Tuning an antibody Fv against a thioesterase

The target is a thioesterase with this sequence: MKNWPLETEIPINWGDMDAFNHVNNIIFLRWCETARIELFRKIWGDVAINMVEILNKDGVGPILANFNINYKNPVSYPNSILIKTRVSKIGNSSFGVEHILYIKKKQPIIAAEASSIIVMVNYKSGDKFILDDQNKNMLYEFS

The starting Fv, numbered sequentially along each chain, is: VH: QITLKESGPTLVKPTQTLTLTCTFSGFSVSEPGASISWIRQPPGKALEWLALIRASGLKHNNPSLKSRLTVTKDTSKNQVVLTMTNMDPVDTATYYCARANPLDPEEYWGQGTLVTVSS VL: DIQMTQSPSSLSTSVGDRVTITCRASQGIYDELAWYQQKPGKAPKLLIYEADNLASGVASRFSGSGSGTDFTFTISSLQPEDVATYFCQQLVSFPLTFGQGTKLEIK

Backbone model:
């Protein structure tokens, strides 16, 4: 049975509230970024998200090419966000990442749904990097 | 053709440890993205999901069973093993293993094995 | 845990009739819902995944719809071989919980 392999919990910051008495919609992008970086760390380790380490290795790392989000319910302090994350479509040099964001309550409520496209590039040359079988297999483990 | 078969004891006494093995044919337990689940069904009752393990060893257990569950894989034998400690008569059920993969819209189940827990 | 509530718990109807079974989740599960058919003495068989997609080799008389918390499973014209118990399952959050089942019989 297919499932969502990753969950990230992020506490809501009081300071992220806006004048409309709820968390500003742009913060949701930061929450998704946090969950996406946790995914990358689990696939490739810390070296894949640190530019010094990327450049010392083969120069290959991810770039966010596209991000889409649908807001379902407002979010307010105090609370936490639970983010379900999985890899979706896997292309030649790209892959999709999907999220479901829940407000952490006794009966959790969907706050948002998001999708993104990640492109693998060589930061030294600027060229797209073609995913090999080993990388595709690692991405499938989080699909 | 992909098949799964559960094997193990059909009768255990209360407090004993149950060990069930799921044996695969037509695919490898190491297939990337594949997930192997254990599910049980008490006679005449609903299905209950127990645990899941992926090829990498990433696993999830039903928290209602706490530390009673252990799921492992044996790549050399192409098997997944469920261990469940401190068996009780309420654990009497048919136990199934099932396989899914994100690349495949099909899902494969074993035939199930009835485990009775009684004195 | 996400609770899945099916309705009705049992249903008796005639060959050729339209059958409708519902499943309600205790929280939003997007479209992450599967429908299973289980015949007596057999393992469950996946019919519908992601709320509305037919699994491979499944007859077109079976369909699913819904999103969020409310989901519907439909058999457009009941056949004798469709006598079974039907289960829904949510696949968004561990534990991957099932509904209690709906037993379908022919009059």
């Amino acid at each position: 049975m297919k499932n969502w392999p990753l969950e990230t919990e992020i506490p809501i910051n009081w300071g992220d509230m806006d004048a409309f008495n709820h968390v500003n919609n742009i913060i949701f992008l930061r929450w998704c970024e946090t969950a996406r970086i946790e995914l990358f760390r689990k696939i490739w380790g810390d070296v894949a998200i640190n530019m010094v380490e990327i450049l010392n290795k083969d120069g290959v790392g991810p770039i966010l090419a596209n991000f889409n989000i649908n807001y379902k319910n407002p979010v307010s302090y105090p609370n936490s966000i639970l983010i379900k994350t999985r890899v979706s479509k896997i292309g030649n040099s790209s892959f999709g990442v999907e999220h479901i964001l829940y407000i952490k309550k006794k009966q959790p409520i969907i706050a948002a749904e998001a999708s993104s496209i990640i492109v693998m590039v060589n930061y030294k040359s600027g060229d797209k990097f073609i995913l090999d079988d080993q990388n595709k297999n690692m991405l499938y483990e989080f699909s | 053709q992909i098949t799964l078969k559960e094997s193990g004891p059909t009768l255990v006494k209360p407090t004993q440890t149950l060990t069930l093995t799921c044996t695969f044919s037509g695919f490898s337990v190491s297939e990337p993205g594949a997930s192997i689940s254990w599910i049980r069904q008490p006679p005449g009752k609903a299905l209950e999901w127990l645990a899941l393990i992926r090829a990498s060893g990433l696993k999830h257990n039903n928290p209602s069973l706490k530390s009673r569950l252990t799921v492992t894989k044996d790549t050399s034998k192409n098997q997944v093993v469920l261990t469940m400690t401190n068996m009780d008569p309420v654990d009497t059920a048919t136990y199934y293993c099932a396989r899914a993969n994100p690349l495949d819209p099909e899902e494969y189940w074993g035939q199930g094995t009835l485990v009775t827990v009684s004195s | 845990d996400i609770q899945m509530t099916q309705s009705p718990s049992s249903l008796s109807t005639s060959v050729g009739d339209r059958v409708t079974i519902t499943c309600r989740a205790s929280q939003g599960i997007y479209d992450e819902l599967a429908w299973y058919q289980q015949k007596p003495g057999k393992a469950p068989k996946l019919l519908i995944y992601e709320a509305d997609n037919l699994a491979s080799g499944v007859a077109s008389r079976f369909s699913g719809s819904g999103s969020g918390t409310d989901f519907t499973f439909t058999i457009s014209s009941l056949q004798p071989e469709d006598v079974a118990t039907y289960f829904c399952q949510q696949l968004v959050s561990f534990p991957l919980t099932f509904g209690q089942g709906t037993k379908l019989e022919i009059k």

Every structure and binding effect described here is computed, not measured.

If the light-chain I29Y variant were made, would it lose its grip on the target? Yes, its predicted grip loosens greatly. Ile29, in CDR-L1, only grazes the target's Tyr102 and Ile110, yet with tyrosine the complex has no reliable pose. Perhaps isoleucine supports the loop's shape in a space too small for a ring.

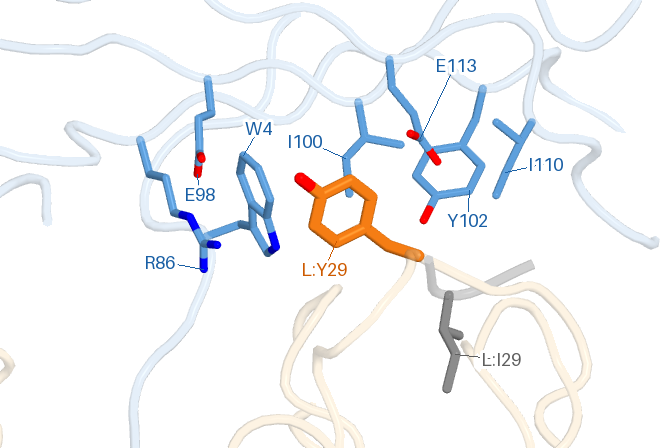
Light-chain I29Y is shown near target Tyr102 and Ile110, with the old side chain gray, the new one orange and target residues blue. Each close-up shows one of several predicted models, with close polar atoms joined by dashes; some don't hold up in repeat predictions, and the text doesn't count them.

Does heavy-chain L103N help or harm binding? It is predicted to harm it badly. Leu103, in CDR-H3, rests against the target's Tyr140, while the asparagine variant cannot be placed with confidence. A polar amide is probably a poor substitute for hydrocarbon against that aromatic ring.

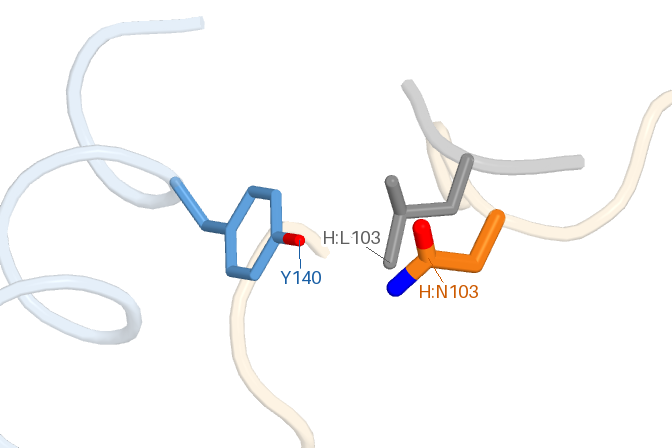
Heavy-chain L103N is laid onto the earlier pose beside target Tyr140.

Does binding rise after heavy-chain S56L? Yes, predicted binding rises sharply, and this variant becomes the current lead. In CDR-H2, Ser56 touches and hydrogen-bonds to the target's Glu141. Leucine spreads over target Asn137, Met138 and Glu141, and the backbone of heavy-chain residues 56 to 58 now bonds to that glutamate. The broader fit against this helix appears to outweigh two heavy-chain losses: Gly33's bond to Glu141 and Glu107's packing against target Met1.

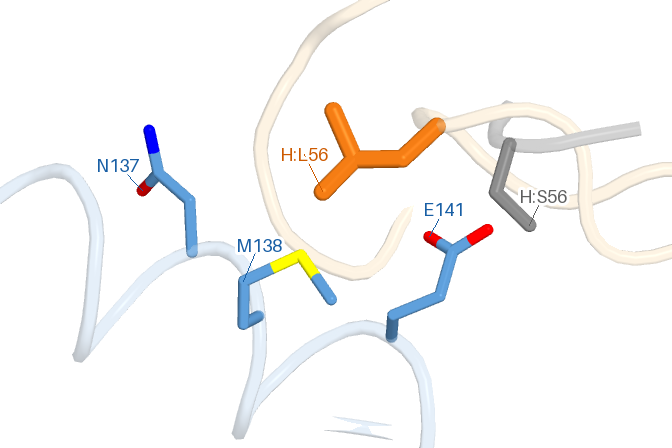
Heavy-chain S56L is shown with target Asn137, Met138 and Glu141.

What is the net effect of giving the current lead light-chain S93Y? A large loss in predicted binding. Ser93, in CDR-L3, hydrogen-bonds to the target's Lys84, whereas tyrosine merely brushes target Glu7, Lys84 and Pro108. Heavy-chain Glu107 also loses its bond to target Met1. Tyrosine keeps a hydroxyl, but probably holds it too far out to serve the lysine.

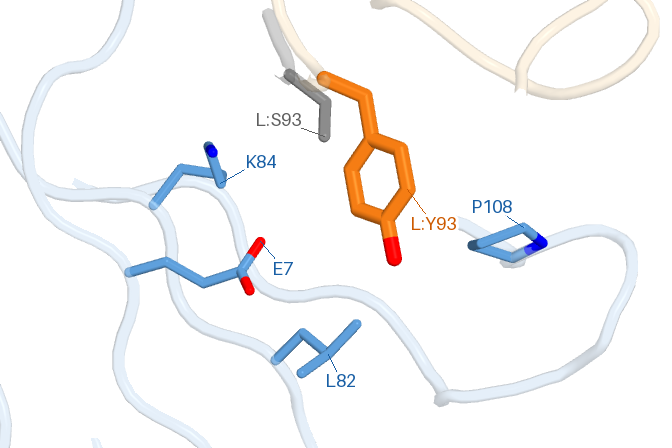
Light-chain S93Y is shown with target Glu7, Lys84 and Pro108.

Does heavy-chain A55H disrupt association with the target? No, modelled association is about the same, so alanine stays. Histidine keeps this CDR-H2 position's backbone bond to target Glu141, adds packing there, and both touches and bonds to target Asn137. Those gains may be cancelled elsewhere, since heavy-chain Leu56 leaves Asn137 and heavy-chain Arg54 loses its bond to target Tyr140.

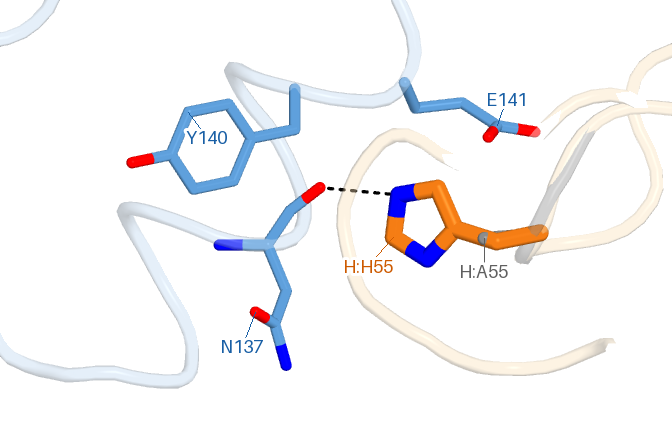
Heavy-chain A55H is shown with target Asn137, Tyr140 and Glu141.

Suppose we are considering ordering heavy-chain L56Q. Does it bind better or worse than the current lead? Neither: the prediction is about the same, and leucine is kept at this step. Glutamine covers the same target residues, Asn137, Met138 and Glu141, and retains the backbone bond. Reach seems to matter more here than hydrophobicity.

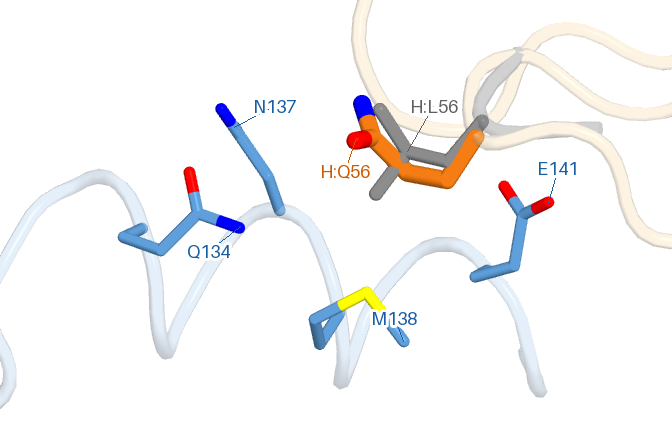
Heavy-chain L56Q is shown with target Gln134, Asn137, Met138 and Glu141.

Would the binder lose its grip with heavy-chain R54Y? Yes, the computed grip is far weaker. Arg54, in CDR-H2, lies against target Glu141 and bonds to the backbone of target Tyr140 and Ser143. With tyrosine, no dependable pose emerges. Arginine's charged, hydrogen-donating tip suits the exposed oxygens at a helix end, a role the ring presumably cannot fill.

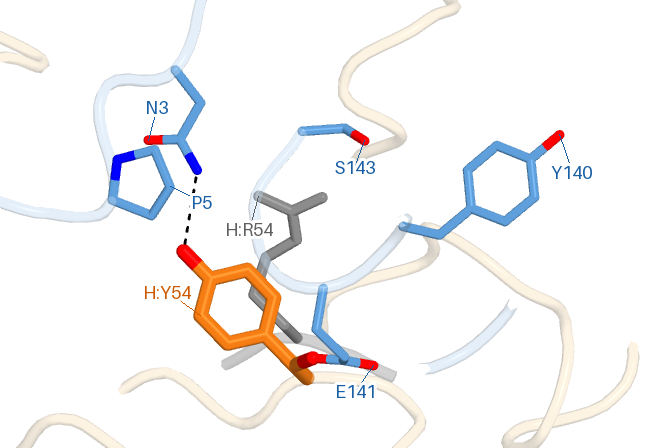
Heavy-chain R54Y is shown with target Asn3, Tyr140, Glu141 and Ser143.

Plainly, does heavy-chain R54G help or harm? It harms predicted binding severely. Glycine removes the side chain that reaches target Tyr140, Glu141 and Ser143, and the pose is again uncertain. This suggests that tyrosine's trouble goes beyond bulk, and that arginine's own interactions matter.

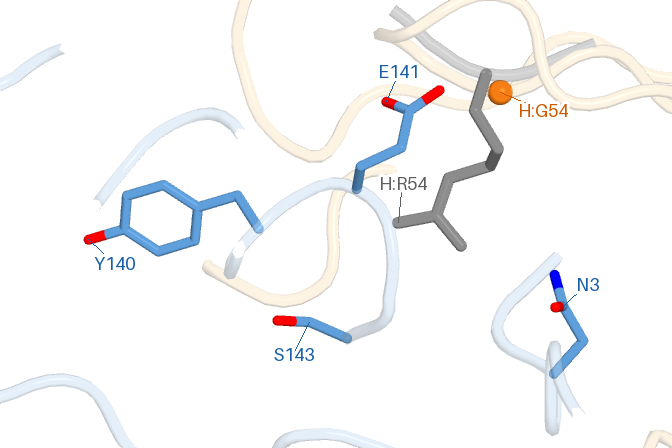
Heavy-chain R54G is laid onto the earlier pose near target Tyr140, Glu141 and Ser143.

Does binding rise when heavy-chain L56N and E107D come together? No, it is predicted to fall steeply. Leu56 covers the target helix, and Glu107, in CDR-H3, bonds to the backbone of target Met1. The double variant has no trustworthy pose. Asparagine may cover the helix poorly, or the shorter aspartate may fall short, but this step cannot separate them.

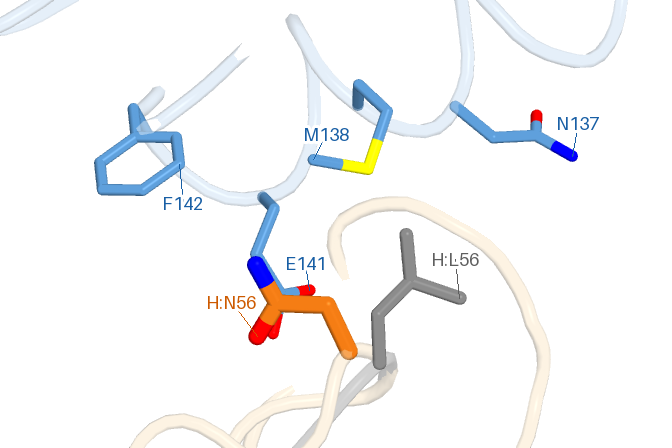
Heavy-chain L56N is laid onto the earlier pose near target Asn137, Met138 and Glu141.

What is the net effect of heavy-chain L56Q with P102V? A gain in predicted binding, and both mutations enter the current lead. Gln56 keeps leucine's contacts. In CDR-H3, Pro102 touches only target Ser143, while valine also reaches target Lys2 and Tyr140. Heavy-chain Asn101 and Asp104 now bond backbone to backbone with target Met1, as heavy-chain Ile39, Ala100 and Glu107 lose contacts with it. Because L56Q alone changes little, valine is the likely cause, perhaps by freeing the loop from proline's constraint.

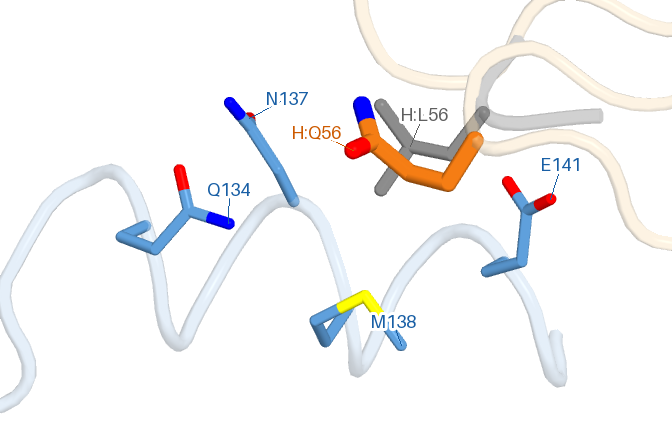
Heavy-chain L56Q is shown beside target Asn137, Met138 and Glu141.

Does light-chain L96F disrupt association? Yes, modelled association is strongly disrupted. Leu96, in CDR-L3, hardly reaches target Asn3, and phenylalanine presses against it. However, heavy-chain Val102 loses target Lys2, and light-chain Tyr49 loses target Met1. The larger ring may push the target's N-terminal segment out of place.

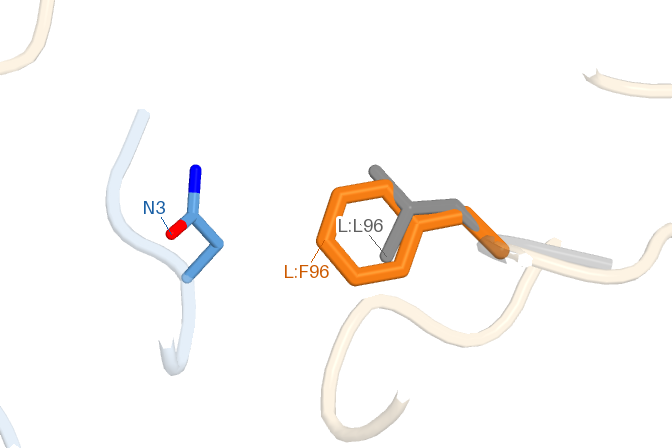
Light-chain L96F is shown with target Asn3.

If we ordered heavy-chain R54K, should we expect better or worse binding? Worse; predicted binding drops. Lysine keeps arginine's bonds to target Asn3 and Glu141 but loses those to the backbone of target Tyr140 and Ser143. The CDR-H3 backbone bonds to target Met1 also go. Positive charge alone seems insufficient, as arginine's forked tip can bridge more acceptors.

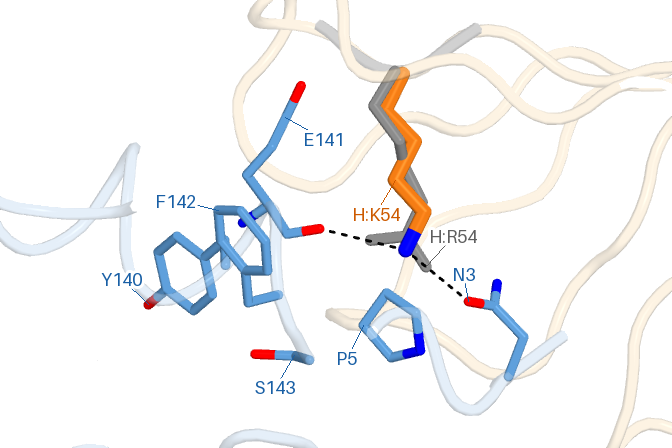
Heavy-chain R54K is shown with target Asn3, Tyr140, Glu141 and Ser143.

Would light-chain L91T loosen the grip? Yes, the predicted grip loosens. Leu91, in CDR-L3, sits against target Met1, whereas threonine touches target Lys2 instead. Met1 regains packing with heavy-chain Ile39, Ala100 and Glu107 but loses its backbone bonds to heavy-chain Asn101 and Asp104. The longer, nonpolar leucine may hold it where those bonds can form.

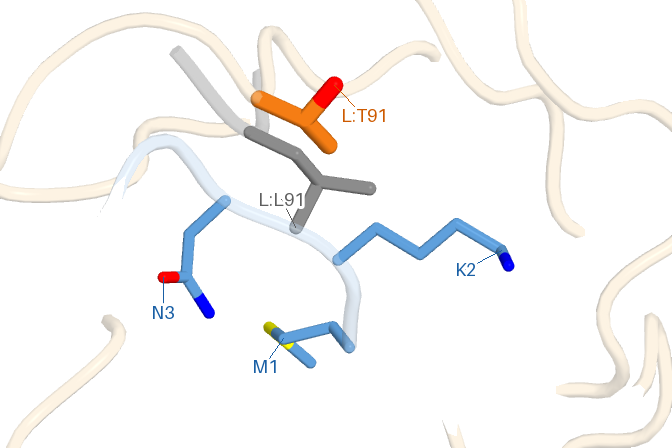
Light-chain L91T is shown with target Met1, Lys2 and Asn3.

Does heavy-chain R54L paired with light-chain G28K help or harm? It does great harm to predicted binding. Arg54 bonds to both ends of the target chain, and the backbone of Gly28, in CDR-L1, bonds to target Tyr102. The variant cannot be positioned reliably. The other substitutions at 54 make arginine's loss a likely contributor, but neither mutation is isolated here.

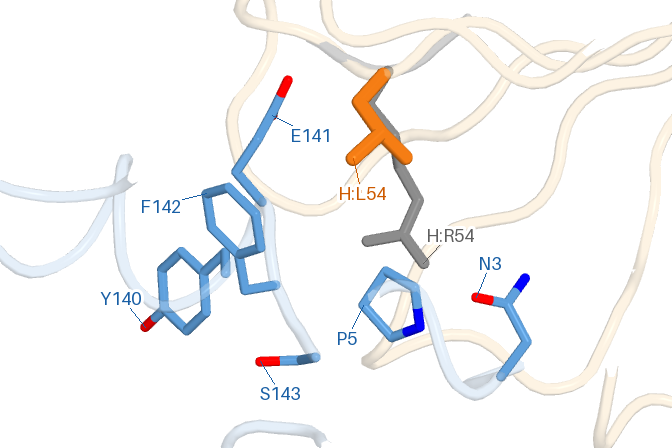
Heavy-chain R54L is laid onto the earlier pose near target Asn3, Tyr140, Glu141 and Ser143.

Does binding rise after heavy-chain Q56R and light-chain V92M? No, predicted binding stays roughly flat, and neither is kept. Arg56 retains glutamine's contacts with target Met138 and Glu141 but drops Asn137. Met92, in CDR-L3, adds target Lys84 to valine's partners, target Trp4 and Tyr102, while light-chain Gln27 and Gly28 lose their hold on Tyr102. The gains and losses may simply balance.

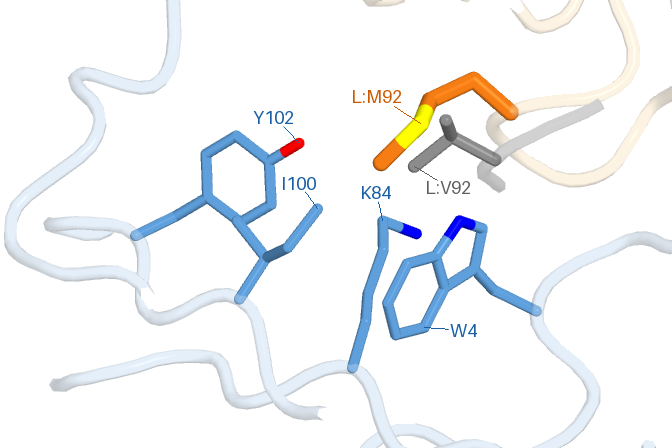
Light-chain V92M is shown with target Trp4, Lys84 and Tyr102.

What is the net effect of heavy-chain A55K with V102T? A large loss in computed binding. Ala55 bonds through its backbone to target Glu141, and Val102 touches target Lys2, Tyr140 and Ser143. Neither replacement keeps a consistent contact, and heavy-chain Arg54 loses its bond to Tyr140. A long charged side chain at 55, a hydroxyl at 102, or both could be responsible.

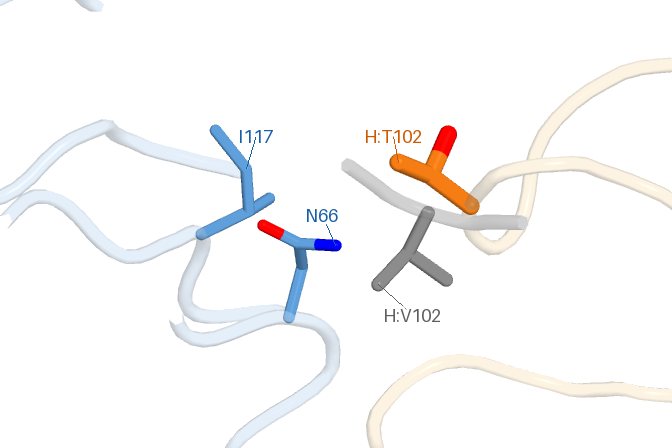
Heavy-chain V102T is shown near target Asn66 and Ile117, with the old binder laid onto the new pose.

Does light-chain Y30V disrupt association? No, predicted association improves, and valine joins the current lead. Tyr30, in CDR-L1, lies on the target's strand residues Ile100, Ile110 and Glu113 and hydrogen-bonds to Glu113. Valine keeps only the packing against Ile100 and Glu113, and light-chain Tyr49 loses target Met1. These contacts do not explain the gain, though a compact side chain may fit more easily.

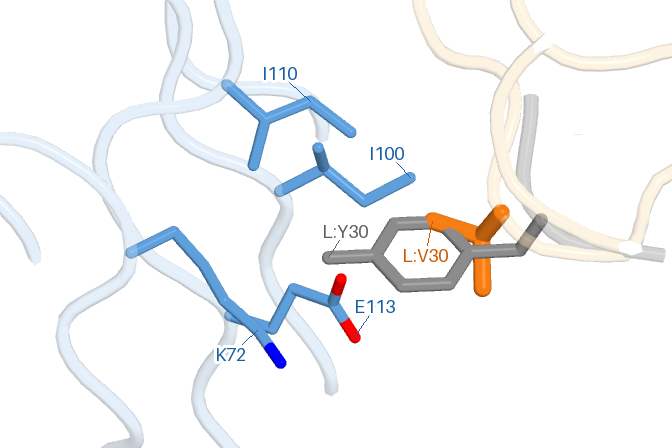
Light-chain Y30V is shown with target Ile100, Ile110 and Glu113.

The best design overall carries heavy-chain S56Q and P102V with light-chain Y30V, and is predicted to bind far better than the start. Its sequence is: VH: QITLKESGPTLVKPTQTLTLTCTFSGFSVSEPGASISWIRQPPGKALEWLALIRAQGLKHNNPSLKSRLTVTKDTSKNQVVLTMTNMDPVDTATYYCARANVLDPEEYWGQGTLVTVSS VL: DIQMTQSPSSLSTSVGDRVTITCRASQGIVDELAWYQQKPGKAPKLLIYEADNLASGVASRFSGSGSGTDFTFTISSLQPEDVATYFCQQLVSFPLTFGQGTKLEIK

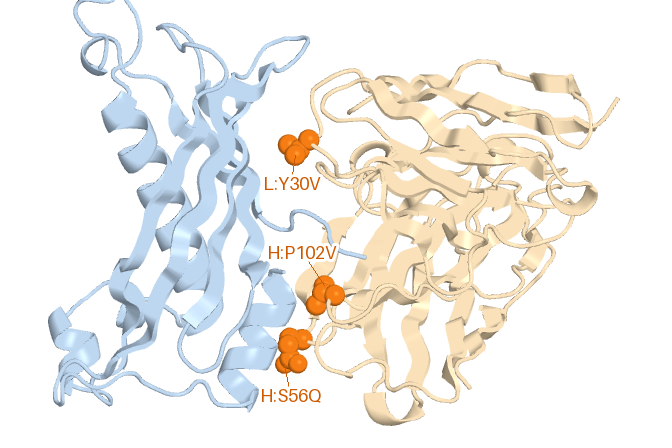
The final complex shows the target in pale blue and the binder in pale orange, with side chains that differ from the start as orange spheres.

So what does this target want from a binder? At its C-terminal end, the predictions favor arginine at heavy-chain 54, bridging the backbone of target Tyr140, Glu141 and Ser143 to target Asn3. They favor glutamine or leucine at heavy-chain 56, with the surrounding backbone holding Glu141, and leucine at heavy-chain 103 against Tyr140.

At the target's N-terminus, they favor valine at heavy-chain 102 beside Lys2, with Met1 held by the backbone of heavy-chain Asn101 and by light-chain Leu91. Along the strands, the preferred light chain offers compact Val30, nonpolar Val92, small Ser93 for target Lys84, and Glu32 in a salt bridge with target Arg86.

The predictions argue against replacing heavy-chain Arg54, even with lysine, against aromatic rings at light-chain 29, 93 and 96, and against small polar replacements for heavy-chain Leu103 or light-chain Leu91.